Client: The target is an FAD-binding FR-type domain-containing protein from Actinomycetes.

Target sequence: MNERFHALRVSEVIVETEDARSLVFDVPDDLTEEFRYRPGQFLTLHLPGTDRGTVTRCYSLSSSPHTSDPLMVTVKRTPSGRVSDWLLRSVRPGSVVHVQPPSGRFTPASLDGDFLLLAAGSGITPVISITKSVLAAGAGRVTLVYANRDERSVIFAERLGRLAAAHPDRFAVVHWLESLQGLPDAARLRTLAEPFRDRDVFVCGPGPFVAGAVGALERLGVPRERTHLEEFRPPGGAGGPDAPAGRGPSAARPACATRLQAVLP

Starting nanobody, numbered sequentially like the target: DVQLVESGGGLVQPGGSLRLSCAASESISNIFQMAWYRQGPGEQRELVAVIDLLGITSYADSVKGRFTISRDNAKNMVYLLMSNLRPEDTAVYYCNRLGRGPWGQGTQVTVSS

Here is the predicted structure of the unmutated complex.
Amino acid sequence: MNERFHALRVSEVIVETEDARSLVFDVPDDLTEEFRYRPGQFLTLHLPGTDRGTVTRCYSLSSSPHTSDPLMVTVKRTPSGRVSDWLLRSVRPGSVVHVQPPSGRFTPASLDGDFLLLAAGSGITPVISITKSVLAAGAGRVTLVYANRDERSVIFAERLGRLAAAHPDRFAVVHWLESLQGLPDAARLRTLAEPFRDRDVFVCGPGPFVAGAVGALERLGVPRERTHLEEFRPPGGAGGPDAPAGRGPSAARPACATRLQAVLP
Amino acid sequence: DVQLVESGGGLVQPGGSLRLSCAASESISNIFQMAWYRQGPGEQRELVAVIDLLGITSYADSVKGRFTISRDNAKNMVYLLMSNLRPEDTAVYYCNRLGRGPWGQGTQVTVSS
Repeated sequence: MNERFHALRVSEVIVETEDARSLVFDVPDDLTEEFRYRPGQFLTLHLPGTDRGTVTRCYSLSSSPHTSDPLMVTVKRTPSGRVSDWLLRSVRPGSVVHVQPPSGRFTPASLDGDFLLLAAGSGITPVISITKSVLAAGAGRVTLVYANRDERSVIFAERLGRLAAAHPDRFAVVHWLESLQGLPDAARLRTLAEPFRDRDVFVCGPGPFVAGAVGALERLGVPRERTHLEEFRPPGGAGGPDAPAGRGPSAARPACATRLQAVLP
Repeated sequence: DVQLVESGGGLVQPGGSLRLSCAASESISNIFQMAWYRQGPGEQRELVAVIDLLGITSYADSVKGRFTISRDNAKNMVYLLMSNLRPEDTAVYYCNRLGRGPWGQGTQVTVSS
């Protein structure tokens, strides 16, 4: 467990959607090794809180270690999330953020296989890191099923389109838009996933999405050894105005269930 | 990148019909989802219709039953057949991959009595 926070400077803030920003970090040369990571891992940010002084939040890296991407996380504002709102309103190029080195187990064992990726909302952040990495350094195919509220809320819409255009035989994106198609149910997810049931599967998103995807994959006979899940959870026990009261669709928080259990008593 | 050129717009009376066309400069056979969007005066661009490679279509509630999206991969064409047009359908119409910019010039549809 890494217990040291490092002060990293934000070199760039990229507007992804109305409610989402990417934060690009400068990594000093003496921290290069400590900040090496695998696709699908996350950073732990130490942020201003309210009643406890500070809070800890995990954000998946949306950059790839197999490309020329700088170290980057992507944050989506949640309707009741004061910390994510503060990040979007207050963090600028030149801001300093305290960050623990990369961690997490939501990462492919090999980049050479074929993948089915199921993402909803901000669950795209570890998923695009895996996608970029497989396309850059692996040989296999990637199919992404990506669920969002509406077309305007799709994080990385243009970037995913460019990746698909650059890799027409290796990468396909299937968008599910609730505004046209309703909530994705297990039966529709099963239909979309069925051609890819022999692949390694990564699922990231809110609890209801993950549950529906698990149900679909079980019906298709996908073994647990090939099924990798990461779910968004509210931070445990923080209290105060910054405590999540509820989660809207496409929550900005990465799936940090084990990190939430490690957050302050 | 595939270049997309929209055409077929024009002035039409309420209740009339138009067929919009979208010509692609390269093959669209590998583009899983194609879409039509529209943008009315002072409004944000909105998604109107989607069609995938399996032929499955989805429509915004405001156009269901009146609009039909289709694609012809052999000709690299996407179409929007608009029927029973209303003044609120007045907009610039754009074709694209679902979830992608940049945008073409679009084609103006004006529904006026």

Consultant: All structures and changes in binding discussed here are computed predictions, and none is a measurement.

Client: The first step is Y59N, in the nanobody's CDR2. What happens?

Consultant: Computed binding stays about the same. The edit trades an aromatic ring for a small polar amide, but the nanobody cannot be placed reliably on the target with either, so there are no contacts to interpret. The starting design remains the template, the best design so far and the base for the next edit.

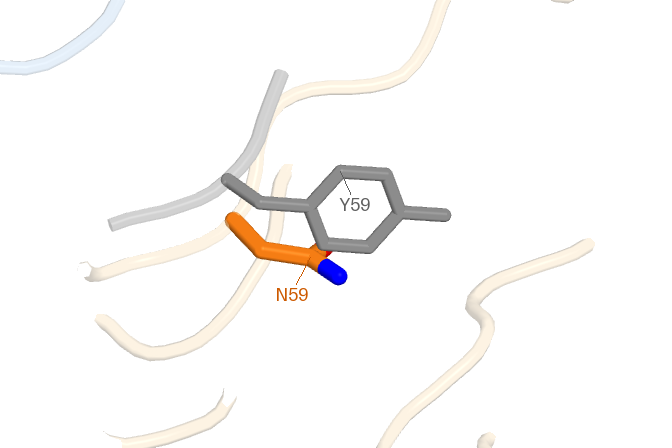
Y59N, with the old side chain in gray and the new one in orange; target residues are blue in these close-ups, though none is near enough to be drawn here. These views use one predicted model apiece and draw its polar contacts as dashes; the text follows the consensus of the predictions, so the two can differ.

Client: What does G99I do in CDR3?

Consultant: The modelled interface improves greatly. With glycine, the nanobody's placement is uncertain. With isoleucine it settles, and the new side chain rests against the target's helical E151 and A157 and strand residues H175 and L177. Glycine has no side chain to bury, so the likely gain is a hydrophobic anchor between these elements, perhaps along with a stiffer loop. G99I enters the template.

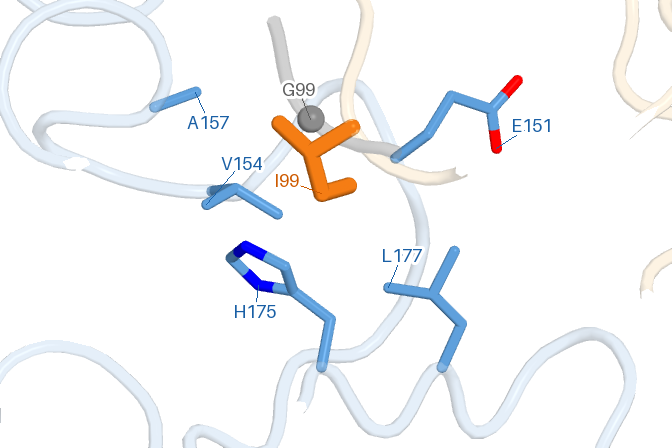
G99I, with target residues E151, V154, A157, H175 and L177.

Client: And Q33Y, in CDR1?

Consultant: Predicted affinity falls sharply. The nanobody's Q33 lies against the target's V174 and H175 and forms a hydrogen bond to the H175 backbone. With tyrosine, the complex no longer has a dependable arrangement. A glutamine amide suits exposed backbone on a strand, and a bulky, rigid ring probably cannot reproduce that geometry. Q33 stays.

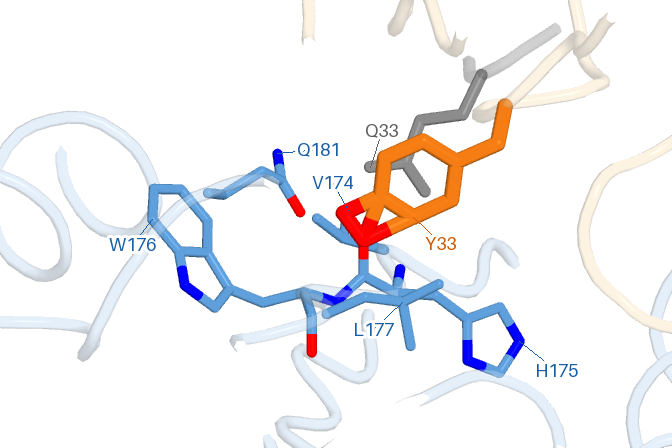
Q33Y, with target residues V174, H175, W176, L177 and Q181.

Client: How does I99A compare with the template?

Consultant: The predicted effect is negative. Alanine only grazes the target's E151, A157 and G161, and the contacts that isoleucine makes with H175 and L177 disappear. A methyl group seems too short to fill this space, which fits the idea that hydrophobic bulk matters here. The template keeps I99.

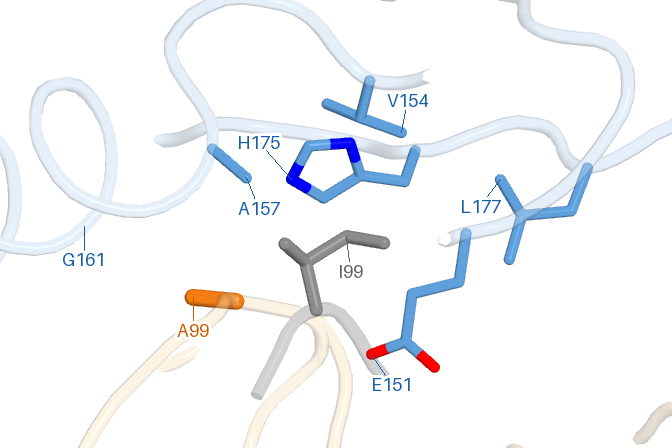
I99A, with target residues E151, V154, A157, G161, H175 and L177.

Client: What comes of I56T/I99L, in CDR2 and CDR3?

Consultant: Computed binding goes up by a large margin. L99 retains the contacts with the target's E151 and H175, and meets V154 in place of A157 and L177. Position 56 has no consistent target contact as either isoleucine or threonine. Elsewhere, the nanobody's F32 gains contact with L260, and its framework residue L47 settles against E151 and hydrogen-bonds to it through the backbone. The nanobody's L98, meanwhile, loses H175 and L177.

Leucine branches farther from the backbone than isoleucine, which may let the nanobody seat itself better. The edits arrive together, however, so neither can take the credit alone. Both join the template.

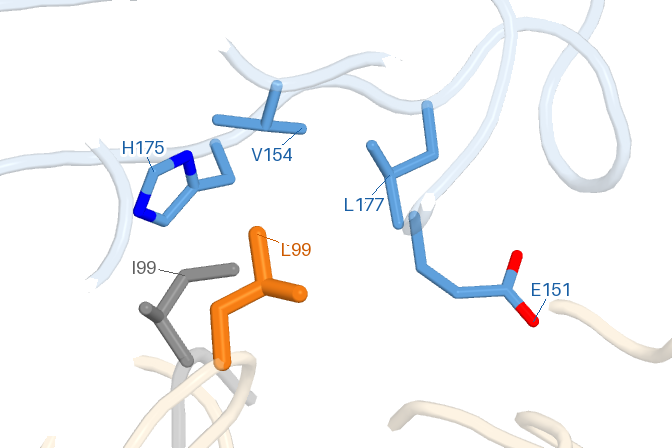
I99L, with the old binder laid onto the new pose and target residues E151, V154, H175 and L177.

Client: Where does L53S, in CDR2, lead?

Consultant: The modelled interface deteriorates. The nanobody's L53 sits against the target's V263 and makes a backbone hydrogen bond with R259. Serine keeps no lasting contact, and the nanobody's F32 also loses L260. A small polar side chain is a poor partner for valine, and the leucine probably helps hold this hydrophobic stretch near the target's C-terminus against the binder. L53 is retained.

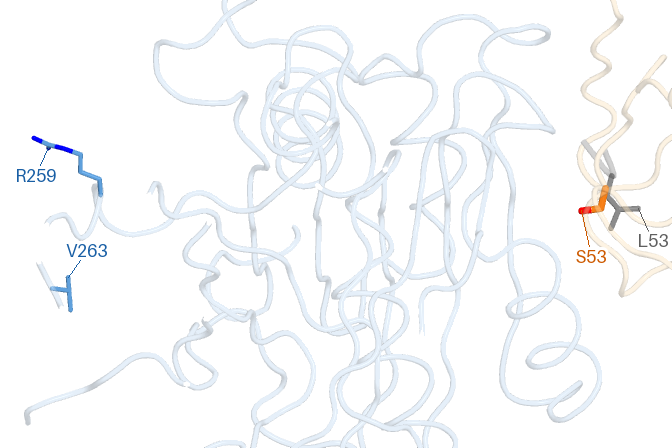
L53S, with target residues R259 and V263.

Client: What about Q33D?

Consultant: The predicted effect is strongly negative. In place of glutamine's contacts with the target's V174 and H175, and its hydrogen bond to the H175 backbone, there is no trustworthy placement at all. Aspartate is shorter, charged and normally unable to donate a side-chain hydrogen bond. Taken with the tyrosine result, this suggests that the site needs glutamine's particular reach and neutral amide. The template is unchanged.

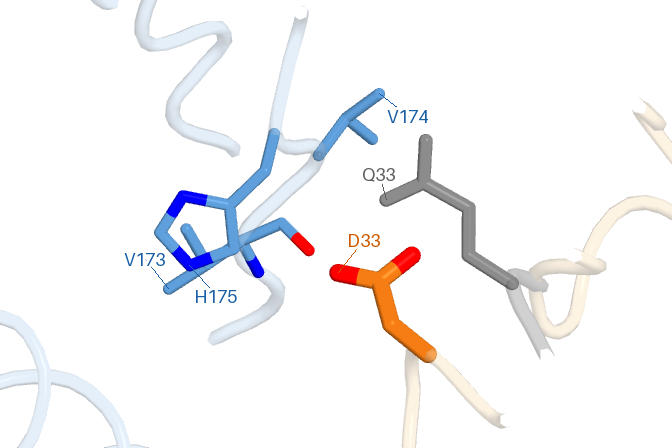
Q33D, with target residues V173, V174 and H175.

Client: How does D52L/L54I fare in CDR2?

Consultant: Predicted affinity falls. D52 has no regular partner on the target, and L52 merely brushes Q181. L54 rests on the target's C256 and L260, whereas I54 only skims T191. The nanobody's F32 moves from L260 to L192, and its Y37 takes over from L47 in contacting and hydrogen-bonding to E151.

The new contacts apparently do not make up for losing the hold around L260, though either edit could be responsible. Neither is kept.

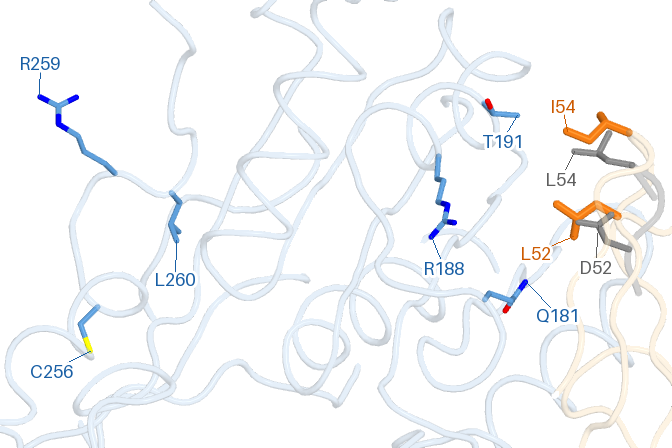
D52L/L54I, with target residues Q181, R188, T191, C256, R259 and L260.

Client: What is the result of Y59G?

Consultant: Computed binding is essentially level. Tyrosine makes only glancing contact with the target's L180, and so does glycine. Since the whole ring can go with little effect, it probably contributes little to the interface. The template keeps Y59.

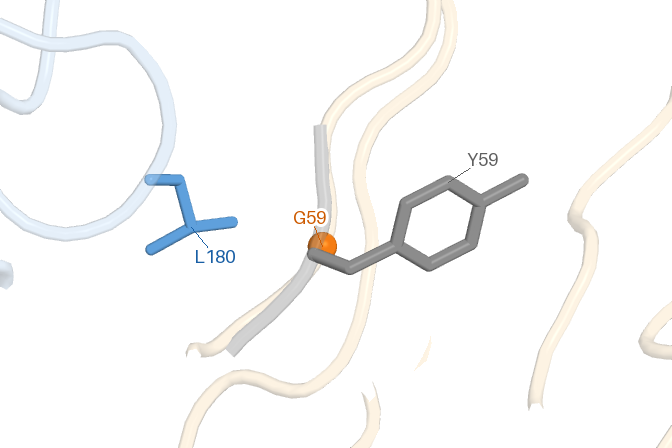
Y59G, with target residue L180.

Client: And L54Y/S58Y, both in CDR2?

Consultant: Computed binding goes down. Y58 keeps the serine's contact with the target's L180 and adds Q181, but Y54 gives up C256 and L260 for a faint touch on P195. The nanobody's F32 loses L260 too, and its L53 loses both V263 and the hydrogen bond to R259.

Again, a design that replaces L54 lets go of the target's C-terminal stretch. That hints that leucine fits best there, but both replacements come with a second edit, so the cause stays open. The template stands.

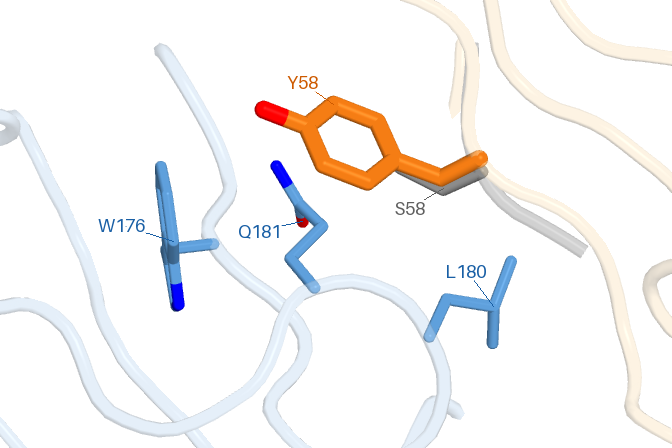
S58Y, with target residues W176, L180 and Q181.

Client: What does T56R do?

Consultant: The modelled interface deteriorates badly. T56 has no stable contact with the target, and arginine only just reaches T191 and L192. The nanobody shifts on the target, its F32 parting from L260 and its L53 from R259 and V263. A long, charged side chain may be hard to accommodate in the original arrangement. A position can therefore matter even when its current residue has no steady partner. T56 stays.

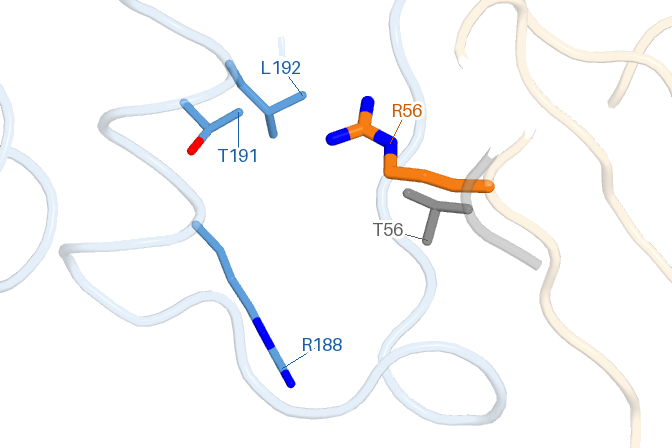
T56R, with target residues R188, T191 and L192.

Client: How about R100Y, in CDR3?

Consultant: Predicted affinity rises. Arginine contacts only the target's G161, while tyrosine lies along the helix over E158, G161 and R162. Glycine leaves an open patch on a helix surface, and a flat ring can plausibly cover it while leaning on the neighboring side chains. Removing a positive charge near the target's R162 may also help.

The nanobody's F32 gains V263 and its L98 regains H175, although its L53 loses the hydrogen bond to R259. R100Y becomes part of the template.

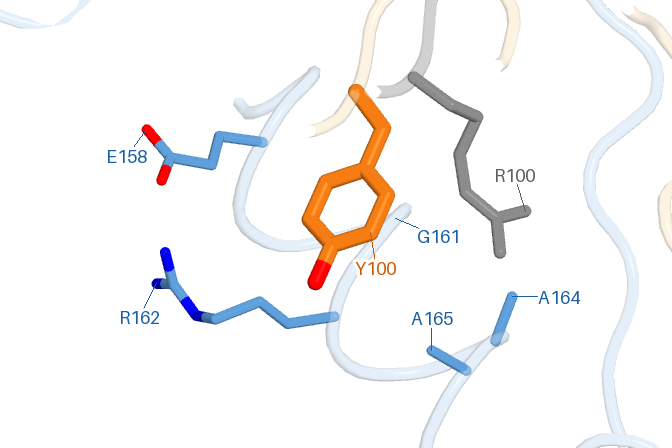
R100Y, with target residues E158, G161, R162, A164 and A165.

Client: What follows from F32Y/Y100F, in CDR1 and CDR3?

Consultant: The predicted effect is roughly neutral. F100 covers the target's E158, G161 and R162 just as tyrosine does. Y32 keeps phenylalanine's contacts with V174, L260 and L264 but drops V263. The rings seem to matter more than the hydroxyl groups, although opposing effects could cancel in a paired edit. The template keeps F32 and Y100.

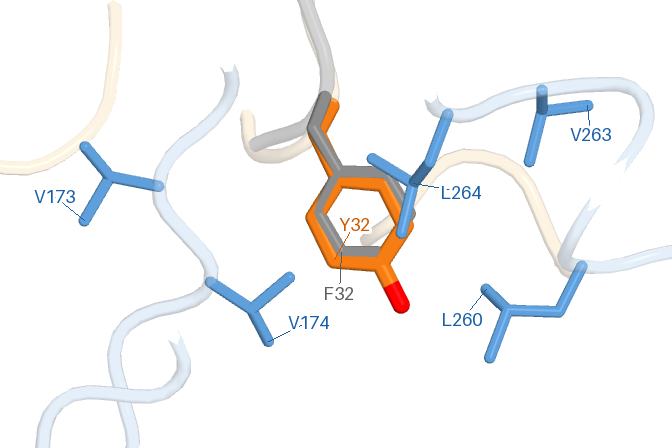
F32Y, with target residues V173, V174, L260, V263 and L264.

Client: And Y59V?

Consultant: Predicted affinity hardly moves. Valine, like tyrosine, sits at the fringe of the target's L180. This agrees with the glycine result in suggesting a tolerant position at the edge of the interface. Y59 remains.

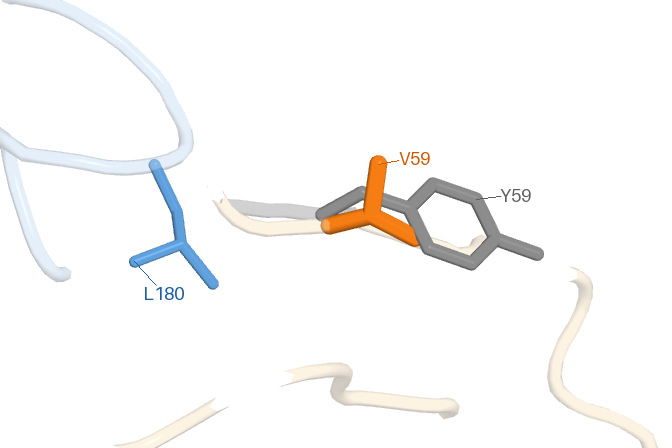
Y59V, with target residue L180.

Client: Which design comes out best overall?

Consultant: The template carrying I56T/G99L/R100Y relative to the start. Its computed binding is far better, and its interface is predicted with confidence.

Final sequence: DVQLVESGGGLVQPGGSLRLSCAASESISNIFQMAWYRQGPGEQRELVAVIDLLGTTSYADSVKGRFTISRDNAKNMVYLLMSNLRPEDTAVYYCNRLLYGPWGQGTQVTVSS

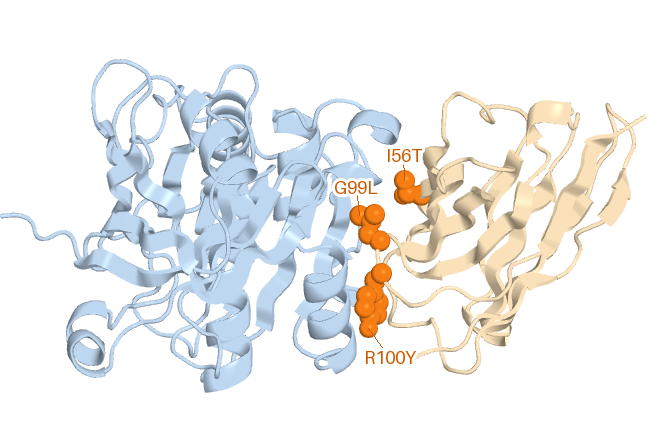
The whole final complex, with the target in pale blue, the binder in pale orange and the side chains that differ from the start as orange spheres.

Client: So what does this target want from a binder?

Consultant: The predictions favor a sizeable aliphatic side chain at binder position 99, with leucine meeting the target's E151, V154 and H175. They favor an aromatic ring at 100 over the helix around G161, and glutamine at 33 to hydrogen-bond with the H175 backbone.

They also favor keeping the binder's hydrophobic F32, L53 and L54 against the target's stretch from R259 to L264, since several of the less favorable designs lose that hold. In support, the binder's L98 meets H175 and its S58 meets L180, while framework residues Q44 and R45 hydrogen-bond to R152, and L47 to E151.

Position 59 appears to have latitude. The predictions disfavor glycine or alanine at 99, tyrosine or aspartate at 33, serine at 53 and arginine at 56. Replacing L54 also looks risky, though that evidence comes only from paired edits.